# Side-chain preferences of a nanobody against a Nudix hydrolase domain-containing protein

The surface covered by the binder consisted mainly of a helical stretch and neighbouring loops, where charged side chains lay among hydrophobic ones. It belonged to a Nudix hydrolase domain-containing protein from Pseudomonadota, and the binder was a nanobody (VHH).

Target sequence: MTPPVQPGAILVGVGVIILRDGRVLLGERAGAHGAGTWALPGGHLEFGETVADCARREALEETGLVLHDIAPAPYASDVFADAGQHYVTLFVTAQATGTPAVLEPAKCLGWTWCRWSDLPGPLFAPLQSLHASGFVPAGTA

Starting nanobody: QVQLQESGGGLVQPGGSLRLSCAASGSVSSILRMGWYRQPPGKQREWVATILKNGAAAYADSVKGRFAISRDNAKNTVYLQMNDLKPEDTAVYYCNAKLEIGRSWGQGTQVTVSS

The predicted pose of the binder on its target:
């Protein structure tokens, strides 16, 4: 007798495409979840936050960057069947002031400005999904 | 083992100003960053502002340009200067400190904006 499989919760994240001089900011992930992949700054959407507020908070907290000119980008939906997780990731583009710093070193090894047409690999799955969809941030073509 | 104590709340007319303070004590060296959240009546707690040790800050859109967060590192205290207050700013304001694991929260201070 096999117990019924319960679906995992659907999680909502925000990914922040920070643009400078035609490049986007990526970091190599550390720790258990997605270690060794390249991802945008971001995190979970908290109850009551707008997407833009989440982007501002996560970018400041992880990189020290202060965002402006935040605009929506497409979303991605990623099912991680092995982990029983489903993430919907809401992306935004933004400009920023300041110099990126590694403020959460247990989670990130460093920040790098990358060309969208030549991203490092492997990408964290939500970013891979966005990139593979054909999306190109404005000003990076 | 970080304790946070807010102060400075009160009743103010629309267009007025208040300055909130949050003093941290205990294991203050474990604090990575500090900020403010608020809980409007009948609503969930929402983010207001965050400040890093180097003074860099970010704000929710609803308060940007009207509120200013600042920090006195020698006193382990953060401040929230609230200007041009509106009725929708009415809330209990909570100080928050992000630790390596988890967060520490203050008890909250009531801000009421009413004519």
């Amino acid at each position: 007798m096999t117990p019924p499989v319960q679906p995992g919760a659907i999680l909502v994240g925000v990914g922040v495409i920070i643009l400078r001089d035609g490049r986007v900011l990526l970091g190599e992930r550390a720790g258990a979840h997605g270690a060794g992949t390249w991802a945008l700054p971001g995190g979970h959407l908290e109850f009551g936050e707008t997407v833009a507020d989440c982007a501002r908070r996560e970018a400041l907290e992880e990189t020290g960057l202060v965002l402006h000119d935040i605009a929506p980008a497409p979303y991605a939906s990623d099912v991680f069947a092995d982990a029983g997780q489903h993430y919907v990731t809401l992306f935004v583009t933004a400009q920023a002031t300041g110099t990126p710093a590694v403020l959460e070193p247990a989670k990130c090894l460093g920040w790098t400005w990358c060309r969208w047409s030549d991203l490092p690999g492997p990408l964290f799955a939500p970013l891979q999904s966005l990139h593979a969809s054909g999306f190109v941030p404005a000003g990076t073509a | 083992q970080v304790q946070l104590q807010e102060s400075g709340g009160g009743l103010v007319q629309p267009g007025g100003s208040l300055r909130l303070s949050c003093a941290a004590s205990g294991s203050v060296s474990s604090i990575l960053r500090m900020g403010w959240y608020r809980q409007p009546p009948g609503k969930q707690r929402e983010w207001v502002a965050t400040i890093l040790k180097n003074g860099a800050a970010a704000y929710a859109d609803s308060v940007k340009g009207r509120f200013a967060i600042s920090r006195d590192n020698a006193k382990n205290t953060v401040y929230l200067q609230m200007n041009d207050l509106k009725p929708e700013d009415t809330a209990v304001y909570y100080c928050n400190a992000k630790l390596e694991i988890g967060r520490s929260w203050g008890q909250g201070t009531q801000v009421t904006v009413s004519s």

Structures and binding effects alike came from a model's prediction and assessment of the interface, not from measurement. Residues are numbered sequentially along each chain, without an antibody numbering scheme.

In the starting complex, the binder's CDR1 reached target E61 and E104, its CDR2 lay over target R56 and L60, and its framework met target F47, D53, R56 and R57. Each variant was built from, and compared with, the best design so far, called the incumbent.

## 1. K98→R

Binder K98, in CDR3, had no stable contact with the target. Replacing it with arginine gave a variant that came out behind in the prediction, so the starting design stayed. The model could not place the variant reliably, leaving no contacts to explain the cost of this charge-preserving substitution.

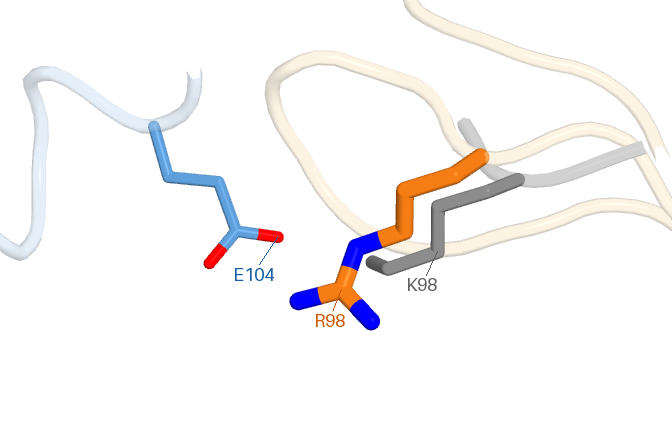
K98→R beside target E104, with the old side chain in gray, the new one in orange and the target in blue. Only one of the repeated predictions is pictured each time, with dashes for its possible hydrogen bonds; a bond that most other predictions lack is treated as absent in the text.

## 2. E100→L

Binder E100, another CDR3 residue without a lasting partner, became leucine. This variant came out ahead in the prediction and became the incumbent. L100 formed no persistent contact either, so the contacts did not explain the gain. Removing a negative charge near a glutamate-rich surface may have helped.

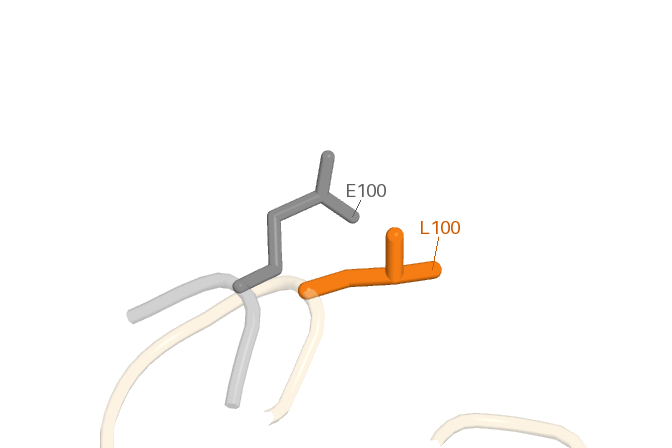
E100→L, with no target residue near enough to be drawn.

## 3. A57→V

Valine replaced binder A57, a CDR2 residue that grazed target L60 and V66. The prediction put the variant far behind, and alanine was kept. No dependable pose emerged; possibly the β-branched side chain disturbed the way CDR2 lay against the helix.

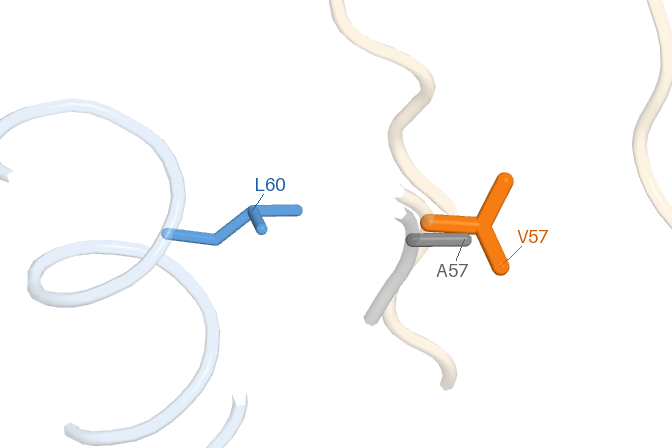
A57→V beside target L60.

## 4. R33→Y

Binder R33, in CDR1, rested against target E61 and formed salt bridges with E61 and E104. With tyrosine in its place, the design came out far ahead in the prediction and was carried forward.

Y33 packed against both glutamates and hydrogen-bonded to them. Further packing appeared between binder T50 and target E61, binder L52 and target G64, and binder L100 and target P105. The ring probably covered the glutamates' aliphatic stems better than a flexible arginine and let the surrounding residues settle closer.

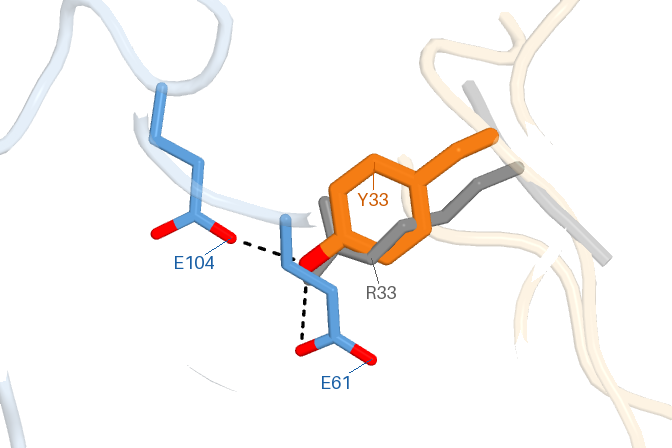
R33→Y with target E61 and E104.

## 5. L52→E

Glutamate was substituted for binder L52, which sat in CDR2 against target L60, G64 and L103. The variant fell far behind in the prediction and was dropped. Its placement was uncertain, but burying a carboxylate in this nonpolar patch would be expected to cost hydration with little in return.

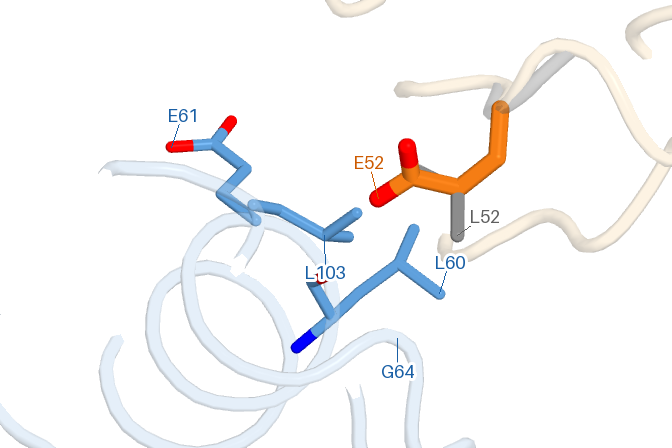
L52→E laid onto the earlier design's pose, with target L60, E61, G64 and L103.

## 6. L52→F

The same binder leucine, against target L60, G64 and L103, was changed to phenylalanine. This too came out far behind in the prediction, and L52 remained. The model found no convincing arrangement. Hydrophobicity alone seemed insufficient, perhaps because a large, flat ring could not follow the contour that leucine fitted.

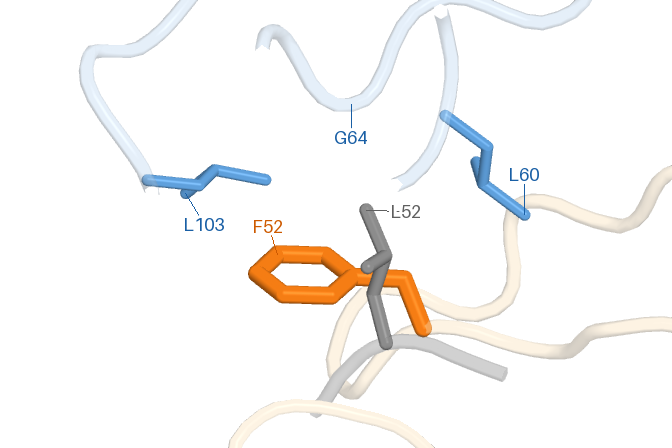
L52→F with target L60, G64 and L103.

## 7. S30→T

Binder S30, in CDR1, made no sustained contact before its substitution by threonine. The prediction left the variant about level with the incumbent, which was retained. T30 also stayed clear of the target, so its extra methyl group presumably had little to act on.

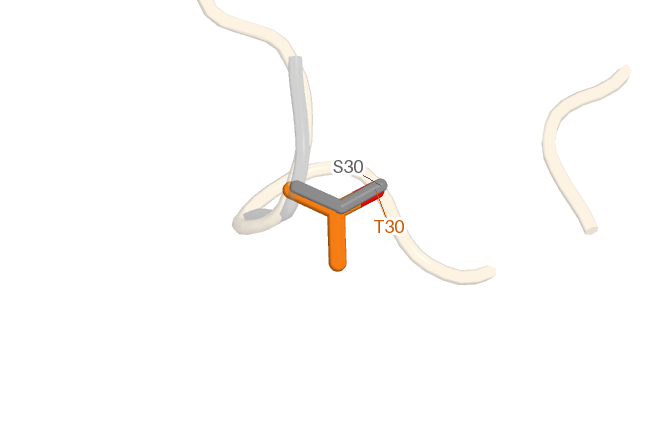
S30→T, with no target residue within drawing distance.

## 8. Y33→K

Lysine replaced binder Y33, which had packed against and hydrogen-bonded to target E61 and E104. In the prediction the variant finished far behind, and it was discarded. No reliable complex was obtained. Together with the earlier arginine, the result suggested that a positive charge was a poor substitute for a ring here, even opposite acidic residues.

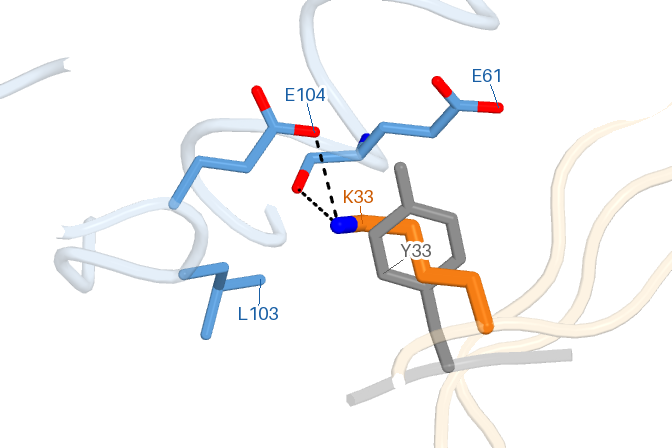
Y33→K with target E61, L103 and E104.

## 9. V28→T/Y33→F/K98→R

These substitutions spanned CDR1 and CDR3. Binder V28 had no regular partner, Y33 packed and hydrogen-bonded with target E61 and E104, and K98 only brushed target E104. The combination came out ahead in the prediction, and all three were carried forward.

T28 remained free of the target, F33 kept the packing without the hydrogen bonds, and R98 formed a salt bridge with target E104. The tyrosine hydroxyl therefore appeared dispensable in this setting, although no single substitution could be credited. K98→R had lost ground in the starting design, so its effect may have depended on its surroundings, which then included binder R33 already paired with target E104.

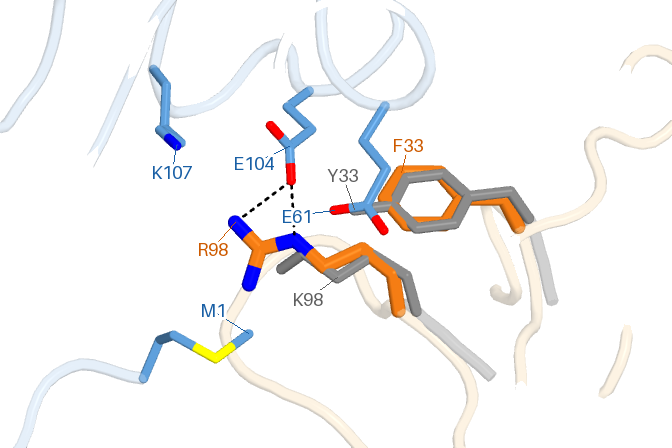
Y33→F/K98→R with target M1, E61, E104 and K107.

## 10. L32→M/F33→E/L100→Y

Before substitution, binder L32 in CDR1 lightly touched target L103 and P105, F33 lay on target E61 and E104, and L100 rested on target P105. The variant came out far behind in the prediction and was not adopted. It lacked a trustworthy pose. Repulsion between the new E33 and the target glutamates was a plausible cause, though it was not tested separately.

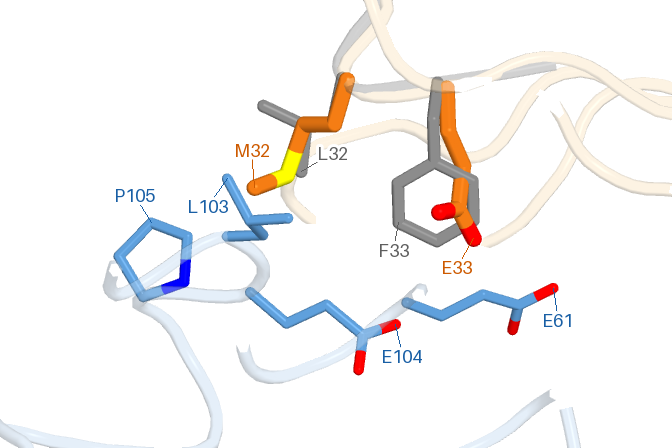
L32→M/F33→E laid onto the earlier design's pose, with target E61, L103, E104 and P105.

## 11. T50→Y/A56→F/A58→Q

Three small CDR2 residues were enlarged together. Binder T50 had packed against target L60 and E61 and hydrogen-bonded to the latter, A56 had skimmed target L60 and V66, and A58 had lain against target R56 and L60. The prediction placed the variant far behind, leaving the incumbent unchanged. No binding mode was resolved with confidence. Crowding against the helix seemed likely, but could not be assigned to any one position.

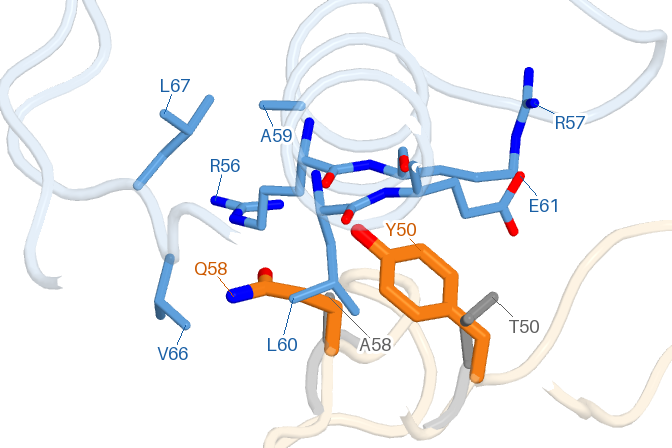
T50→Y/A58→Q laid onto the earlier design's pose, with target residues including R56, R57, L60 and E61.

## 12. L52→R

Arginine was tried in place of binder L52, over target L60, G64 and L103. The variant ended far behind in the prediction, and leucine was again kept. The model settled on no clear pose. As with glutamate and phenylalanine, the simplest reading was that this patch suited a nonpolar side chain of moderate size.

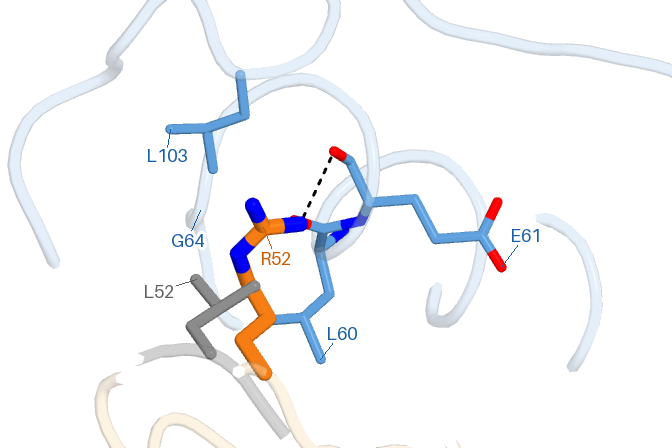
L52→R with target L60, E61, G64 and L103.

## 13. F33→I/A57→G/L100→Y

This variant altered binder F33, which covered target E61 and E104, A57, at the margin of target L60 and V66, and L100, which lay on target P105. It came out far behind in the prediction and was set aside.

I33 packed against target E61 but no longer E104, G57 kept its marginal contacts, and Y100 only grazed target P105. Binder R98 gained a salt bridge with target E61, which evidently did not compensate. Reduced packing against the target loop, or a more flexible CDR2, could have contributed.

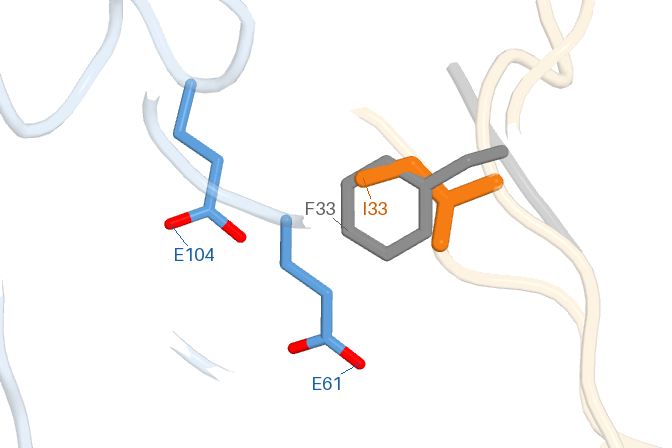
F33→I with target E61 and E104.

## 14. L100→Y

Binder L100, resting on target P105, was now changed to tyrosine alone. The two designs came out roughly even in the prediction, and leucine stayed. Y100 packed against target P105 and A106, so a broader contact brought no evident benefit. The preceding variant's loss thus probably arose from F33→I, A57→G or an interaction among its substitutions.

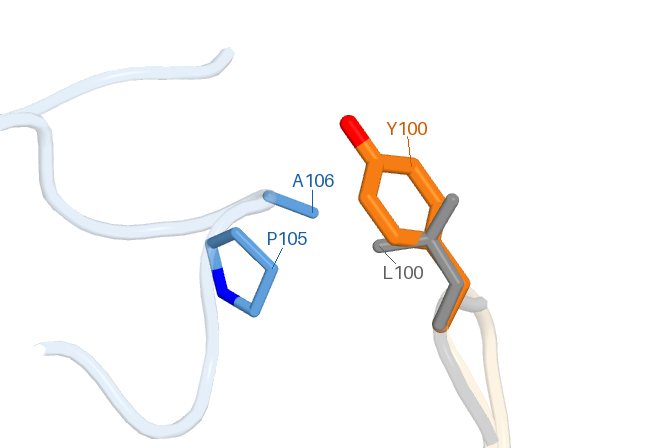
L100→Y with target P105 and A106.

## 15. F33→S/A57→S/R98→N

Small polar residues replaced binder F33, on target E61 and E104, A57, in slight contact with target L60 and V66, and R98, salt-bridged to target E104. The result was far behind in the prediction, and the incumbent stood. The complex could not be modelled with confidence. Loss of both ring and salt bridge offered a reasonable explanation, although A57→S may also have mattered.

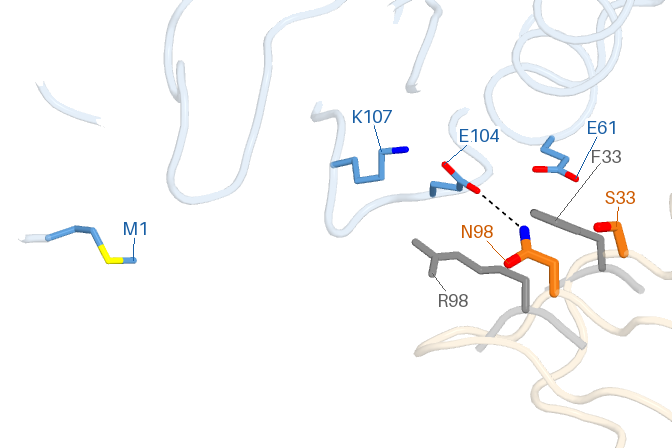
F33→S/R98→N with target M1, E61, E104 and K107.

## The resulting design and the target's preferences

The best design overall was variant 9, which carried V28→T/R33→F/K98→R/E100→L relative to the start. It came out far ahead of the starting nanobody in the prediction, with a confidently modelled interface.

Final sequence: QVQLQESGGGLVQPGGSLRLSCAASGSTSSILFMGWYRQPPGKQREWVATILKNGAAAYADSVKGRFAISRDNAKNTVYLQMNDLKPEDTAVYYCNARLLIGRSWGQGTQVTVSS

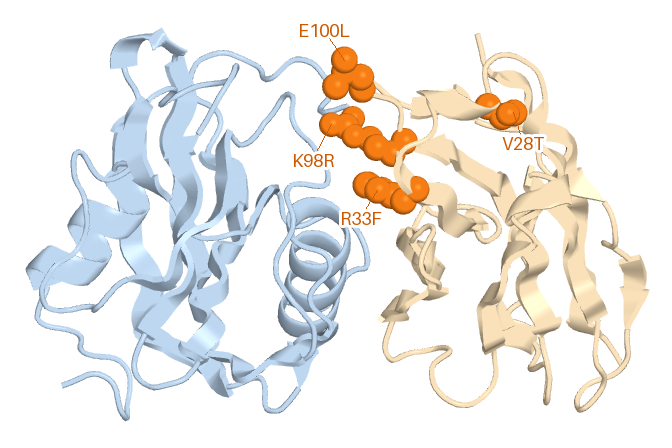
The whole final complex, with the target in pale blue, the binder in pale orange and the side chains that differ from the start as orange spheres.

Several contacts in this complex came from positions that were never varied. In the binder framework, Q44 lay against target F47, W47 covered target D53 and R57, and D61 formed a salt bridge with target R56 and a backbone hydrogen bond to target D53. In CDR3, binder R103 paired with target E61.

Among the binder positions tested, the predictions favored an aromatic ring at 33, tyrosine or phenylalanine, across target E61 and E104, and leucine at 52 against target L60, G64 and L103. They favored keeping T50, A56, A57 and A58 small beside the helix, although only A57 was varied alone. At 100, leucine and tyrosine served about equally over target P105. Arginine at 98, bridging to target E104, was favored only as part of the combination with T28 and F33.

The predictions argued against charge or a large ring at 52, added bulk elsewhere in CDR2, and glutamate at 100. Every replacement of the ring at 33 by a non-aromatic residue, alone or in combination, fell far behind. Despite the many charges on this surface, the predictions chiefly favored side chains whose shape fitted it closely.